# Reading a minibinder's interface with NrdH

We start with a 94-residue minibinder that lays two helices against its target, the glutaredoxin-like protein NrdH from Bacillaceae.

Here is the target: MSKKIIVYTTNDCIECTMVKQVLTEEGIPFEVRDISVNHEYQKEVEKYGYLGVPVTIAGDKAVKGFTNELKEIIEMAKQEKLF

And here is the starting design: SMTVREFRRVARRNGQYREVMRLGLNFMLYLREIVGLSEEEALRIMAEMLEFMIRAMEAIGPRPPEAEPPLSPEEEEAARRFERILDEIERMLQ

Folding the sequences together gives this model.
């Protein structure tokens, strides 16, 4: 079973949109937290050490952007689904 | 094809070229390395993603001109690699 994933996003964010699209295509469930509608979400992002979005949280892993670290999270989630 | 030309045009006009070249390359590598698609399959899906990215860029609209620094060497390399991918998509869609 997939672990719960949280994606912090904002409006007008191409990279955020791409992260969400990839997770959706992989069938990986995730929660969206839009910093443009709730300032507390921005505070949460800052607690992870980031100033902007997208930020993807999977358990104790946090990554910013559509990068190689995000691909690792996706790969781990797919392996768990295959169990 | 018109999709590739439109993608390039919107990306440059909107001041988003750096960002979308990096994102495009990362998505292509994801398709090839994580999903494990053949080059042809990955290019076809990338072409559909370009349509999606064009609509996303248009919804955001142009960013204020200037304030972006020159591309770093890594950004230039990513852009060159994705430009080659765009050329392949353009050829495939002829």
């Amino acid at each position: 079973m997939s672990k719960k994933i949280i994606v912090y996003t904002t409006n007008d964010c191409i990279e955020c949109t791409m992260v969400k699209q990839v997770l959706t295509e992989e069938g990986i469930p995730f929660e969206v937290r839009d910093i443009s509608v709730n300032h507390e979400y921005q505070k949460e992002v800052e607690k992870y050490g980031y100033l902007g979005v997208p930020v993807t949280i999977a358990g104790d892993k946090a990554v910013k952007g559509f990068t190689n670290e995000l691909k690792e999270i996706i790969e781990m989630a797919k392996q768990e689904k295959l169990f | 094809s018109m999709t590739v030309r439109e993608f390039r045009r919107v990306a440059r006009r909107n001041g988003q070229y750096r960002e979308v070249m990096r994102l495009g390359l990362n998505f292509m590598l994801y398709l090839r390395e994580i999903v494990g698609l053949s080059e042809e399959e990955a290019l076809r899906i990338m072409a559909e993603m370009l349509e999606f990215m064009i609509r996303a860029m248009e919804a955001i609209g142009p960013r204020p001109p200037e304030a972006e620094p020159p591309l770093s060497p890594e950004e230039e390399e990513a852009a060159r690699r994705f430009e080659r991918i765009l050329d392949e998509i353009e050829r495939m869609l002829q």

Let's follow the binder's second helix. Q16, V20 and L23 gather around target I14, with L23 also reaching E15 and M18. Further along, binder N26, F27, Y30 and I34 cover a surface formed by target M18, V22, F66 and K71. From the third helix, M49, F52, M53, M57 and I60 meet the target's stretch from D12 to M18.

Every structure and binding outcome here is a computational estimate, and none has been measured. Each design is built on the current lead, the best so far, and compared with it.

## 1. N26R

Binder N26 rests against target F66, and we make it an arginine. With N26R installed, the binder is predicted to do about equally well. The arginine keeps that contact, hydrogen-bonds to the F66 backbone and forms a salt bridge with target E15. Perhaps the cost of immobilizing and desolvating a long, charged side chain cancels these gains. The starting design remains our lead.

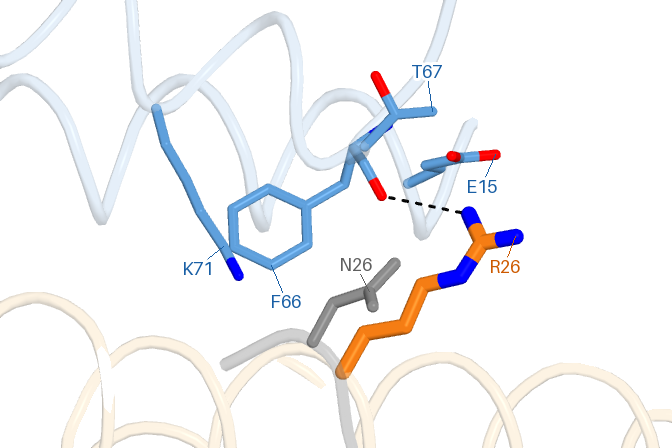
N26R is shown with the old side chain gray, the new one orange, and target E15, F66, T67 and K71 blue. In every panel, a dashed line is a polar contact in that particular model; a bond that most other predictions lack is treated as absent in the text.

## 2. R22N

Binder R22, on the second helix, has no consistent contact with the target at this stage. Owing to R22N, the modelled complex weakens. The variant cannot be placed reliably on the target, so contacts offer no explanation, though asparagine generally suits helices less well than arginine.

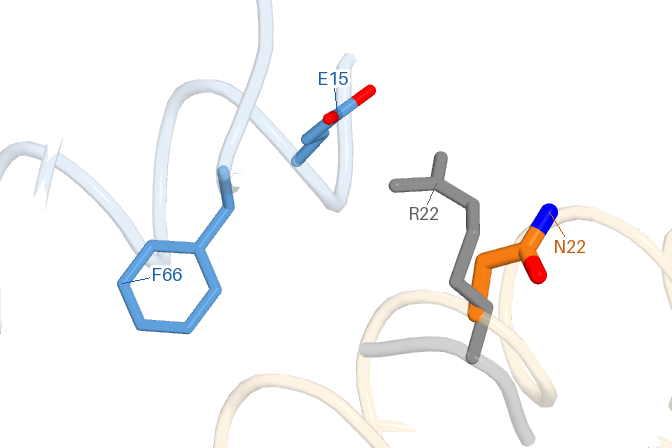
R22N appears near target E15 and F66.

## 3. N26E

We return to binder N26, beside target F66, this time with glutamate. N26E is a large improvement for predicted binding. The new residue still touches F66, and adds a salt bridge and a backbone hydrogen bond to target K71. Pairing a negative charge with that lysine is the likely benefit. This becomes the current lead.

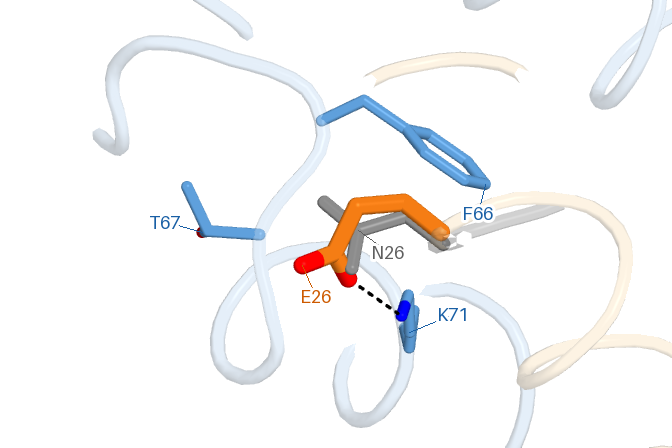
N26E sits alongside target F66, T67 and K71.

## 4. Y30D

One turn along, binder Y30 lies against target V22, F66, K71 and I74, and hydrogen-bonds to the target's own E26. Judged against the current lead, the Y30D variant's computed hold is far looser. No dependable pose emerges, so we can only infer why: aspartate is too short to replace the ring, and it brings negative charge toward a target glutamate. We keep the tyrosine.

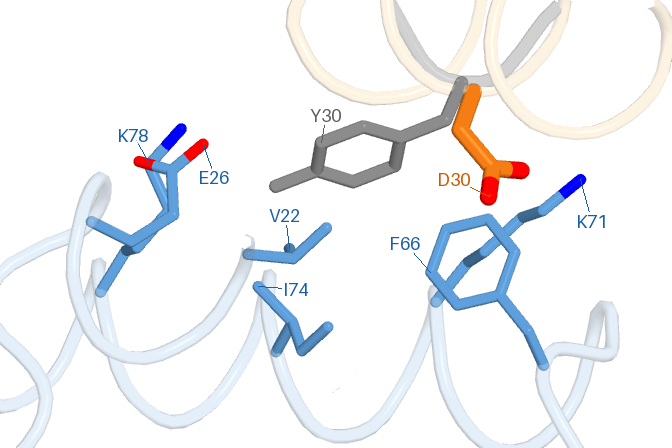
Y30D is laid onto the earlier design's pose, among target V22, E26, F66, K71 and I74.

## 5. I45R

Now we cross to the third helix, where binder I45 makes no lasting contact with the target. The predicted effect of I45R is better engagement. Arginine reaches target E25 and forms a salt bridge, which probably extends the interface at its edge. Meanwhile, target I14 gains contact with binder M53 and loses it with Q16. We carry N26E/I45R forward.

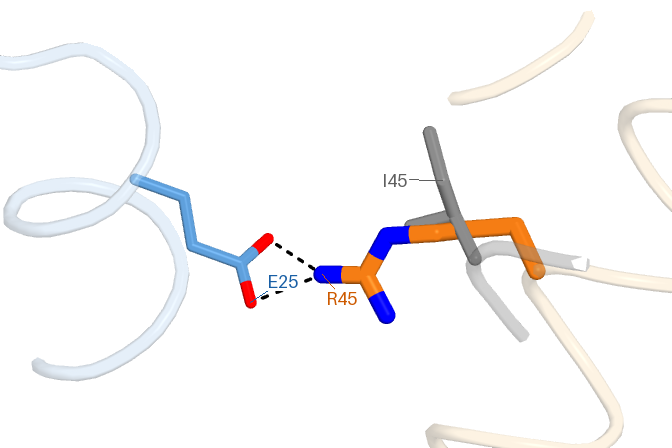
I45R is drawn with target E25.

## 6. Q16M

Binder Q16, on the second helix, now only grazes target I14. With Q16M in place, we have an equivalent binder by prediction. Methionine finds no steady partner, and binder M53 loses touch with I14. This position seems too peripheral for extra hydrophobicity to help, and the glutamine stays.

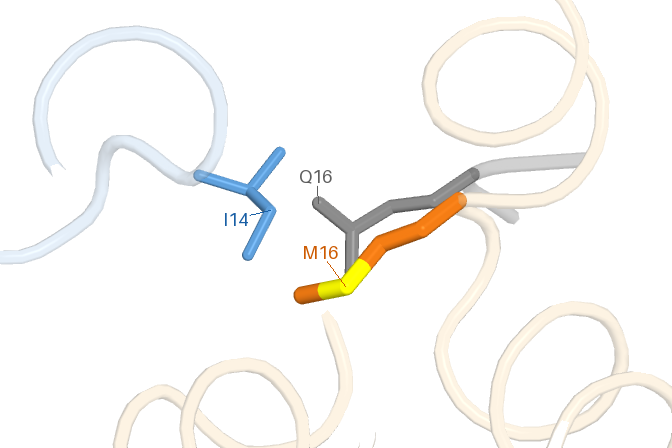
Q16M is seen with target I14.

## 7. E26N

What happens if binder E26, which touches target F66 and pairs with K71, goes back to asparagine? With E26N, the complex is expected to weaken. Asparagine stays against F66 and hydrogen-bonds to its backbone, but the links to K71 disappear. That supports a role for the charge pair in this lead, so glutamate remains.

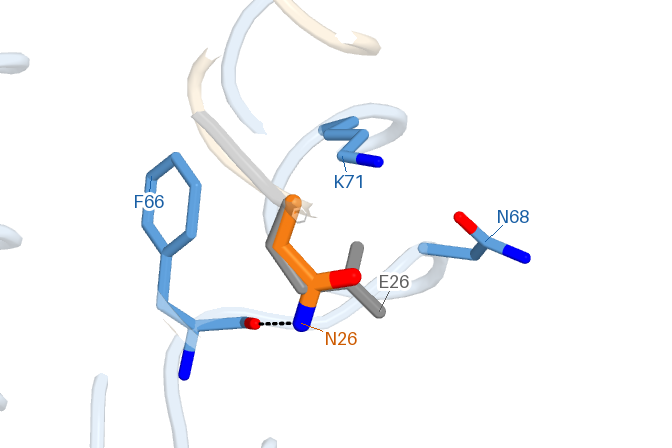
E26N appears beside target F66, N68 and K71.

## 8. F27W

Binder F27, on the second helix, nestles among target M18, V22 and F66. Introduced here, F27W is a setback for predicted binding. Tryptophan retains those partners and adds target Q21, but binder Y30 loses target K71, and binder E19 draws away from target I14 and the like-charged E15. The larger ring may be shifting the helix out of its fit. We keep phenylalanine.

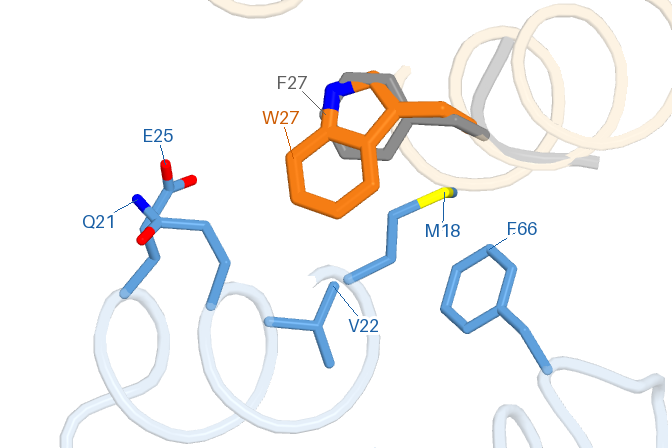
F27W is surrounded by target M18, Q21, V22, E25 and F66.

## 9. V20W

Earlier in that helix, binder V20 just brushes target I14. Compared with the current lead, the V20W variant's modelled grip is far looser. Tryptophan does settle against I14, but binder E19 and M53 both lose contact with it. A plausible reading is that the bulky ring crowds out its neighbours. Valine stays.

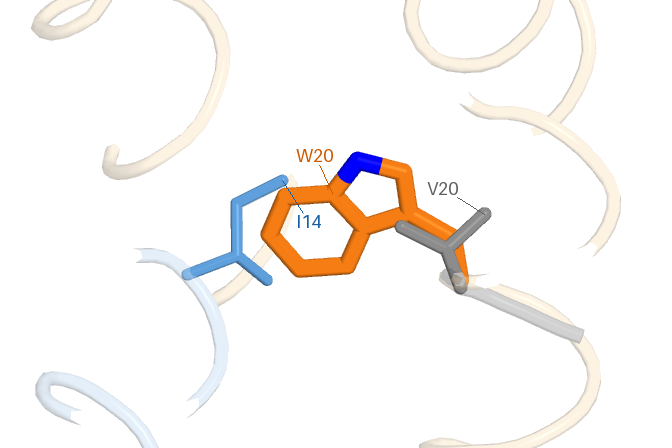
V20W is shown next to target I14.

## 10. M49Q

On the third helix, binder M49 makes only glancing contact with target M18 and Q21. The computed effect of M49Q is improved engagement. Glutamine hydrogen-bonds to Q21, although binder E19 and L23 lose contact with target I14. An amide apparently suits this polar neighbour better than a loosely placed methionine does. The current lead is now N26E/I45R/M49Q.

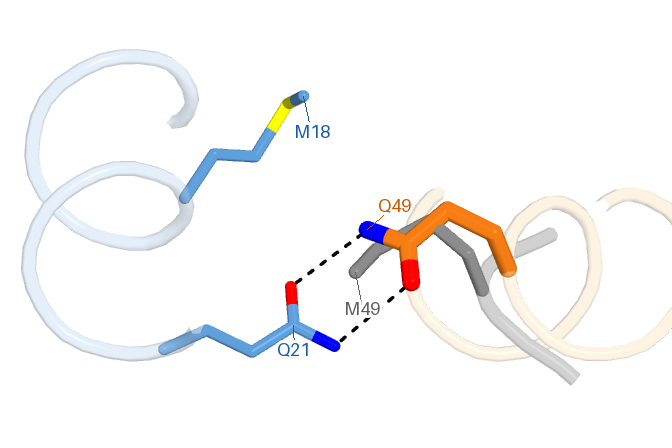
M49Q is drawn beside target M18 and Q21.

## 11. L23R

Back on the second helix, binder L23 leans on target E15 and M18. With L23R installed, we get a far inferior binder in the prediction. Arginine keeps both contacts and forms a salt bridge with E15, but binder R22 loses the bridge it has by now made to that glutamate. Binder E26 also loses its backbone hydrogen bond to target K71, and binder M53 its contact with M18. The new charge likely competes with R22 and unsettles the packing, so leucine remains.

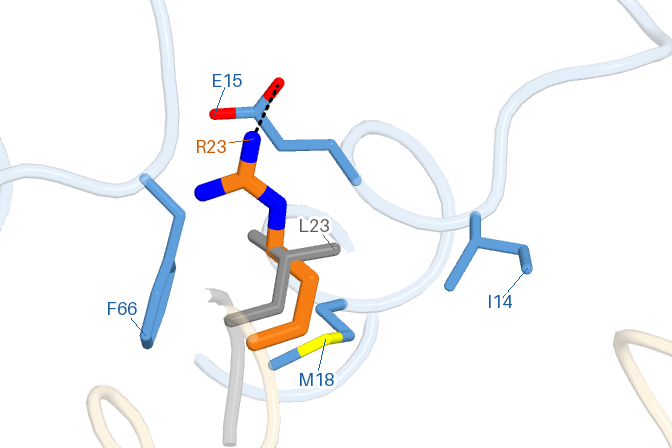
L23R appears among target I14, E15, M18 and F66.

## 12. E26N

We revisit E26N, now with Q49 in the binder; binder E26 still touches target F66 and pairs with K71. After this change, the modelled complex holds about as well as before. Asparagine again trades the K71 links for a hydrogen bond to the F66 backbone. Elsewhere, F66 gains binder L23 and loses Y30, while binder R63 hydrogen-bonds to the backbone of target D12. These adjustments may compensate, suggesting that the charge pair's value depends on its surroundings. The lead keeps glutamate.

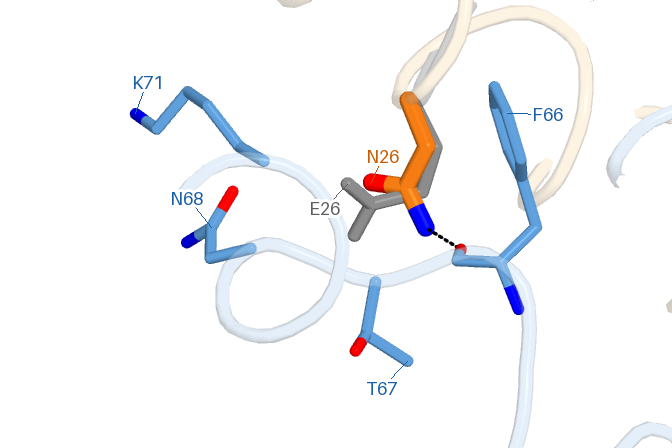
E26N is seen with target F66, T67, N68 and K71.

## 13. L23N

Next, binder L23, still against target E15 and M18, becomes a small polar residue. L23N is a predicted setback for binding. Asparagine touches the same partners, but binder M53 loses M18, even as binder Q16 and I60 pick up target I14 and C13, respectively. Taken with the arginine result, this suggests that position 23 needs a nonpolar side chain. We retain leucine.

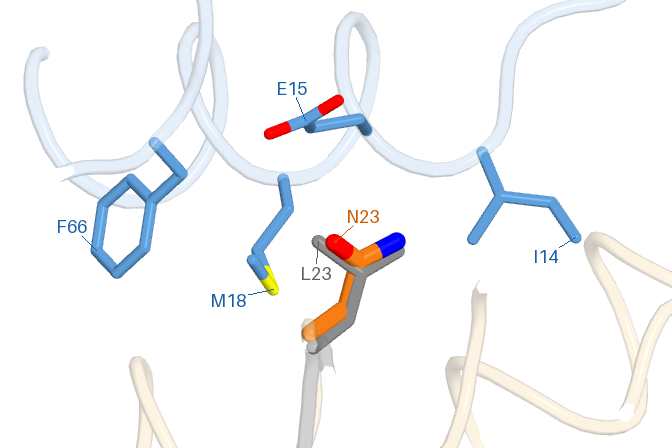
L23N sits near target I14, E15, M18 and F66.

## 14. I60G

Binder I60, far along the third helix, touches D12 in a target loop. Against the current lead, the I60G variant's computed hold is neither firmer nor looser. Glycine scarcely reaches D12, and binder M53 loses target M18. The loop contact seems to contribute little, and the lead is unchanged.

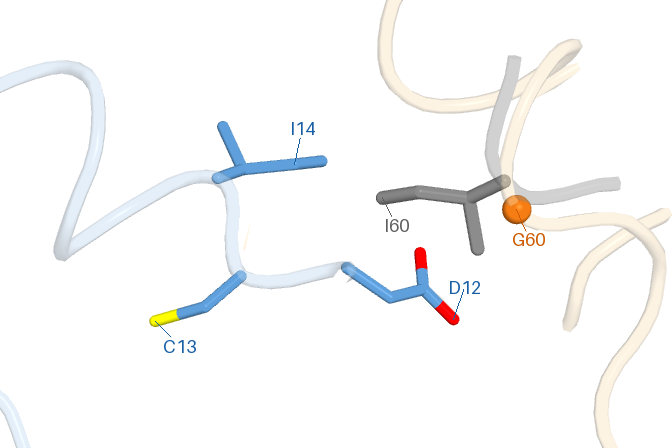
I60G is shown by target D12, C13 and I14.

## 15. F52L

On the same helix, binder F52 covers target T17 and Q21. With F52L, predicted engagement is comparable to the current lead's. Leucine only skims Q21, while binder L23 regains target I14. The aromatic ring therefore looks dispensable, but with no clear gain, phenylalanine stays.

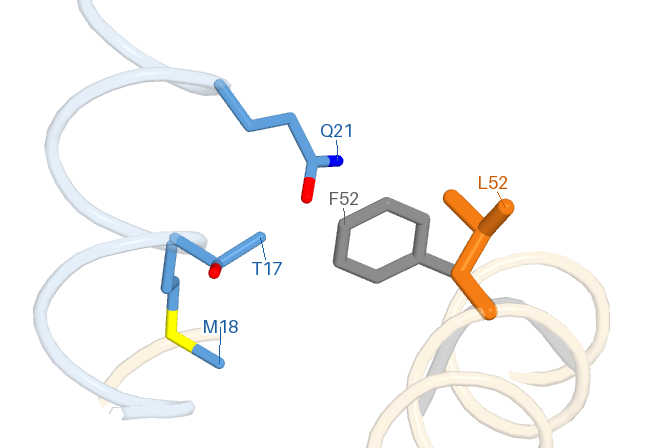
F52L is drawn with target T17, M18 and Q21.

## 16. I34V

Binder I34, on the second helix, meets target K71 and E75. With I34V installed, the binder is expected to be about equivalent. Valine preserves both contacts, so isoleucine's extra carbon probably matters little. The lead stays as it is.

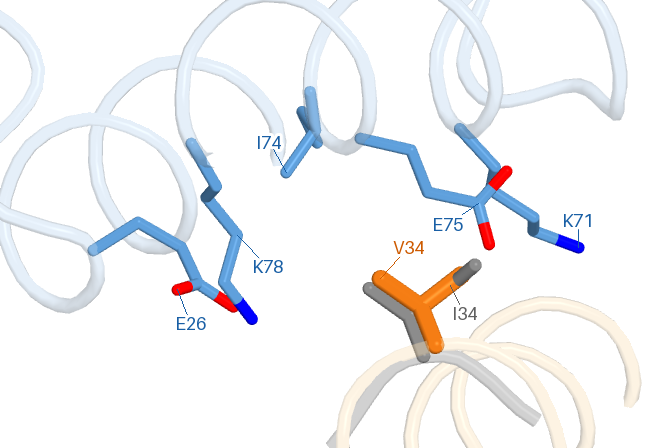
I34V appears near target K71, I74, E75 and K78.

## What this target wants

The best design overall is N26E/I45R/M49Q, which has a confidently modelled interface and is predicted to bind far better than the start.

Here is its sequence: SMTVREFRRVARRNGQYREVMRLGLEFMLYLREIVGLSEEEALRRMAEQLEFMIRAMEAIGPRPPEAEPPLSPEEEEAARRFERILDEIERMLQ

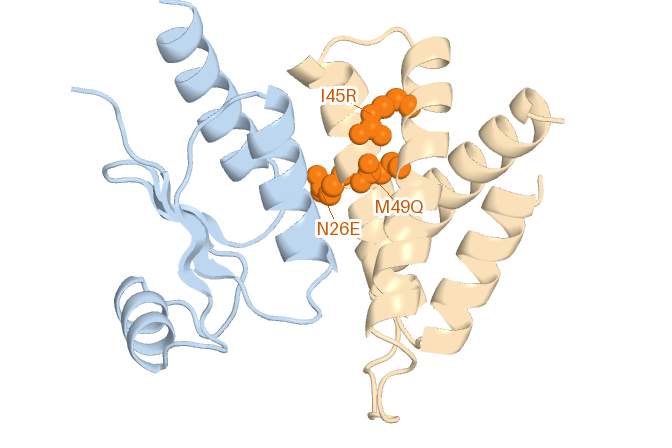
The whole final complex shows the target in pale blue and the binder in pale orange, with the side chains of N26E/I45R/M49Q as orange spheres.

The predictions favor a closely fitted hydrophobic centre over target M18, V22 and F66. The binder supplies it with leucine at 23, phenylalanine at 27 and tyrosine at 30, which also hydrogen-bonds to target E26. Binder M53 and A56 cover target I14, though neither is varied here.

Around that centre, they favor matched polar partners: binder R45 for target E25, binder Q49 for target Q21, and binder E26 for target K71, although asparagine does about as well at 26 once Q49 is present. Binder R22, which ends up paired with target E15, also looks worth keeping. Binder positions 16, 34, 52 and 60 tolerate the changes tried.

What should we avoid? In the binder, the predictions disfavor tryptophan at 20 or 27, arginine or asparagine at 23, and aspartate at 30. They favor adding a polar partner at the rim while leaving the central side chains as they are.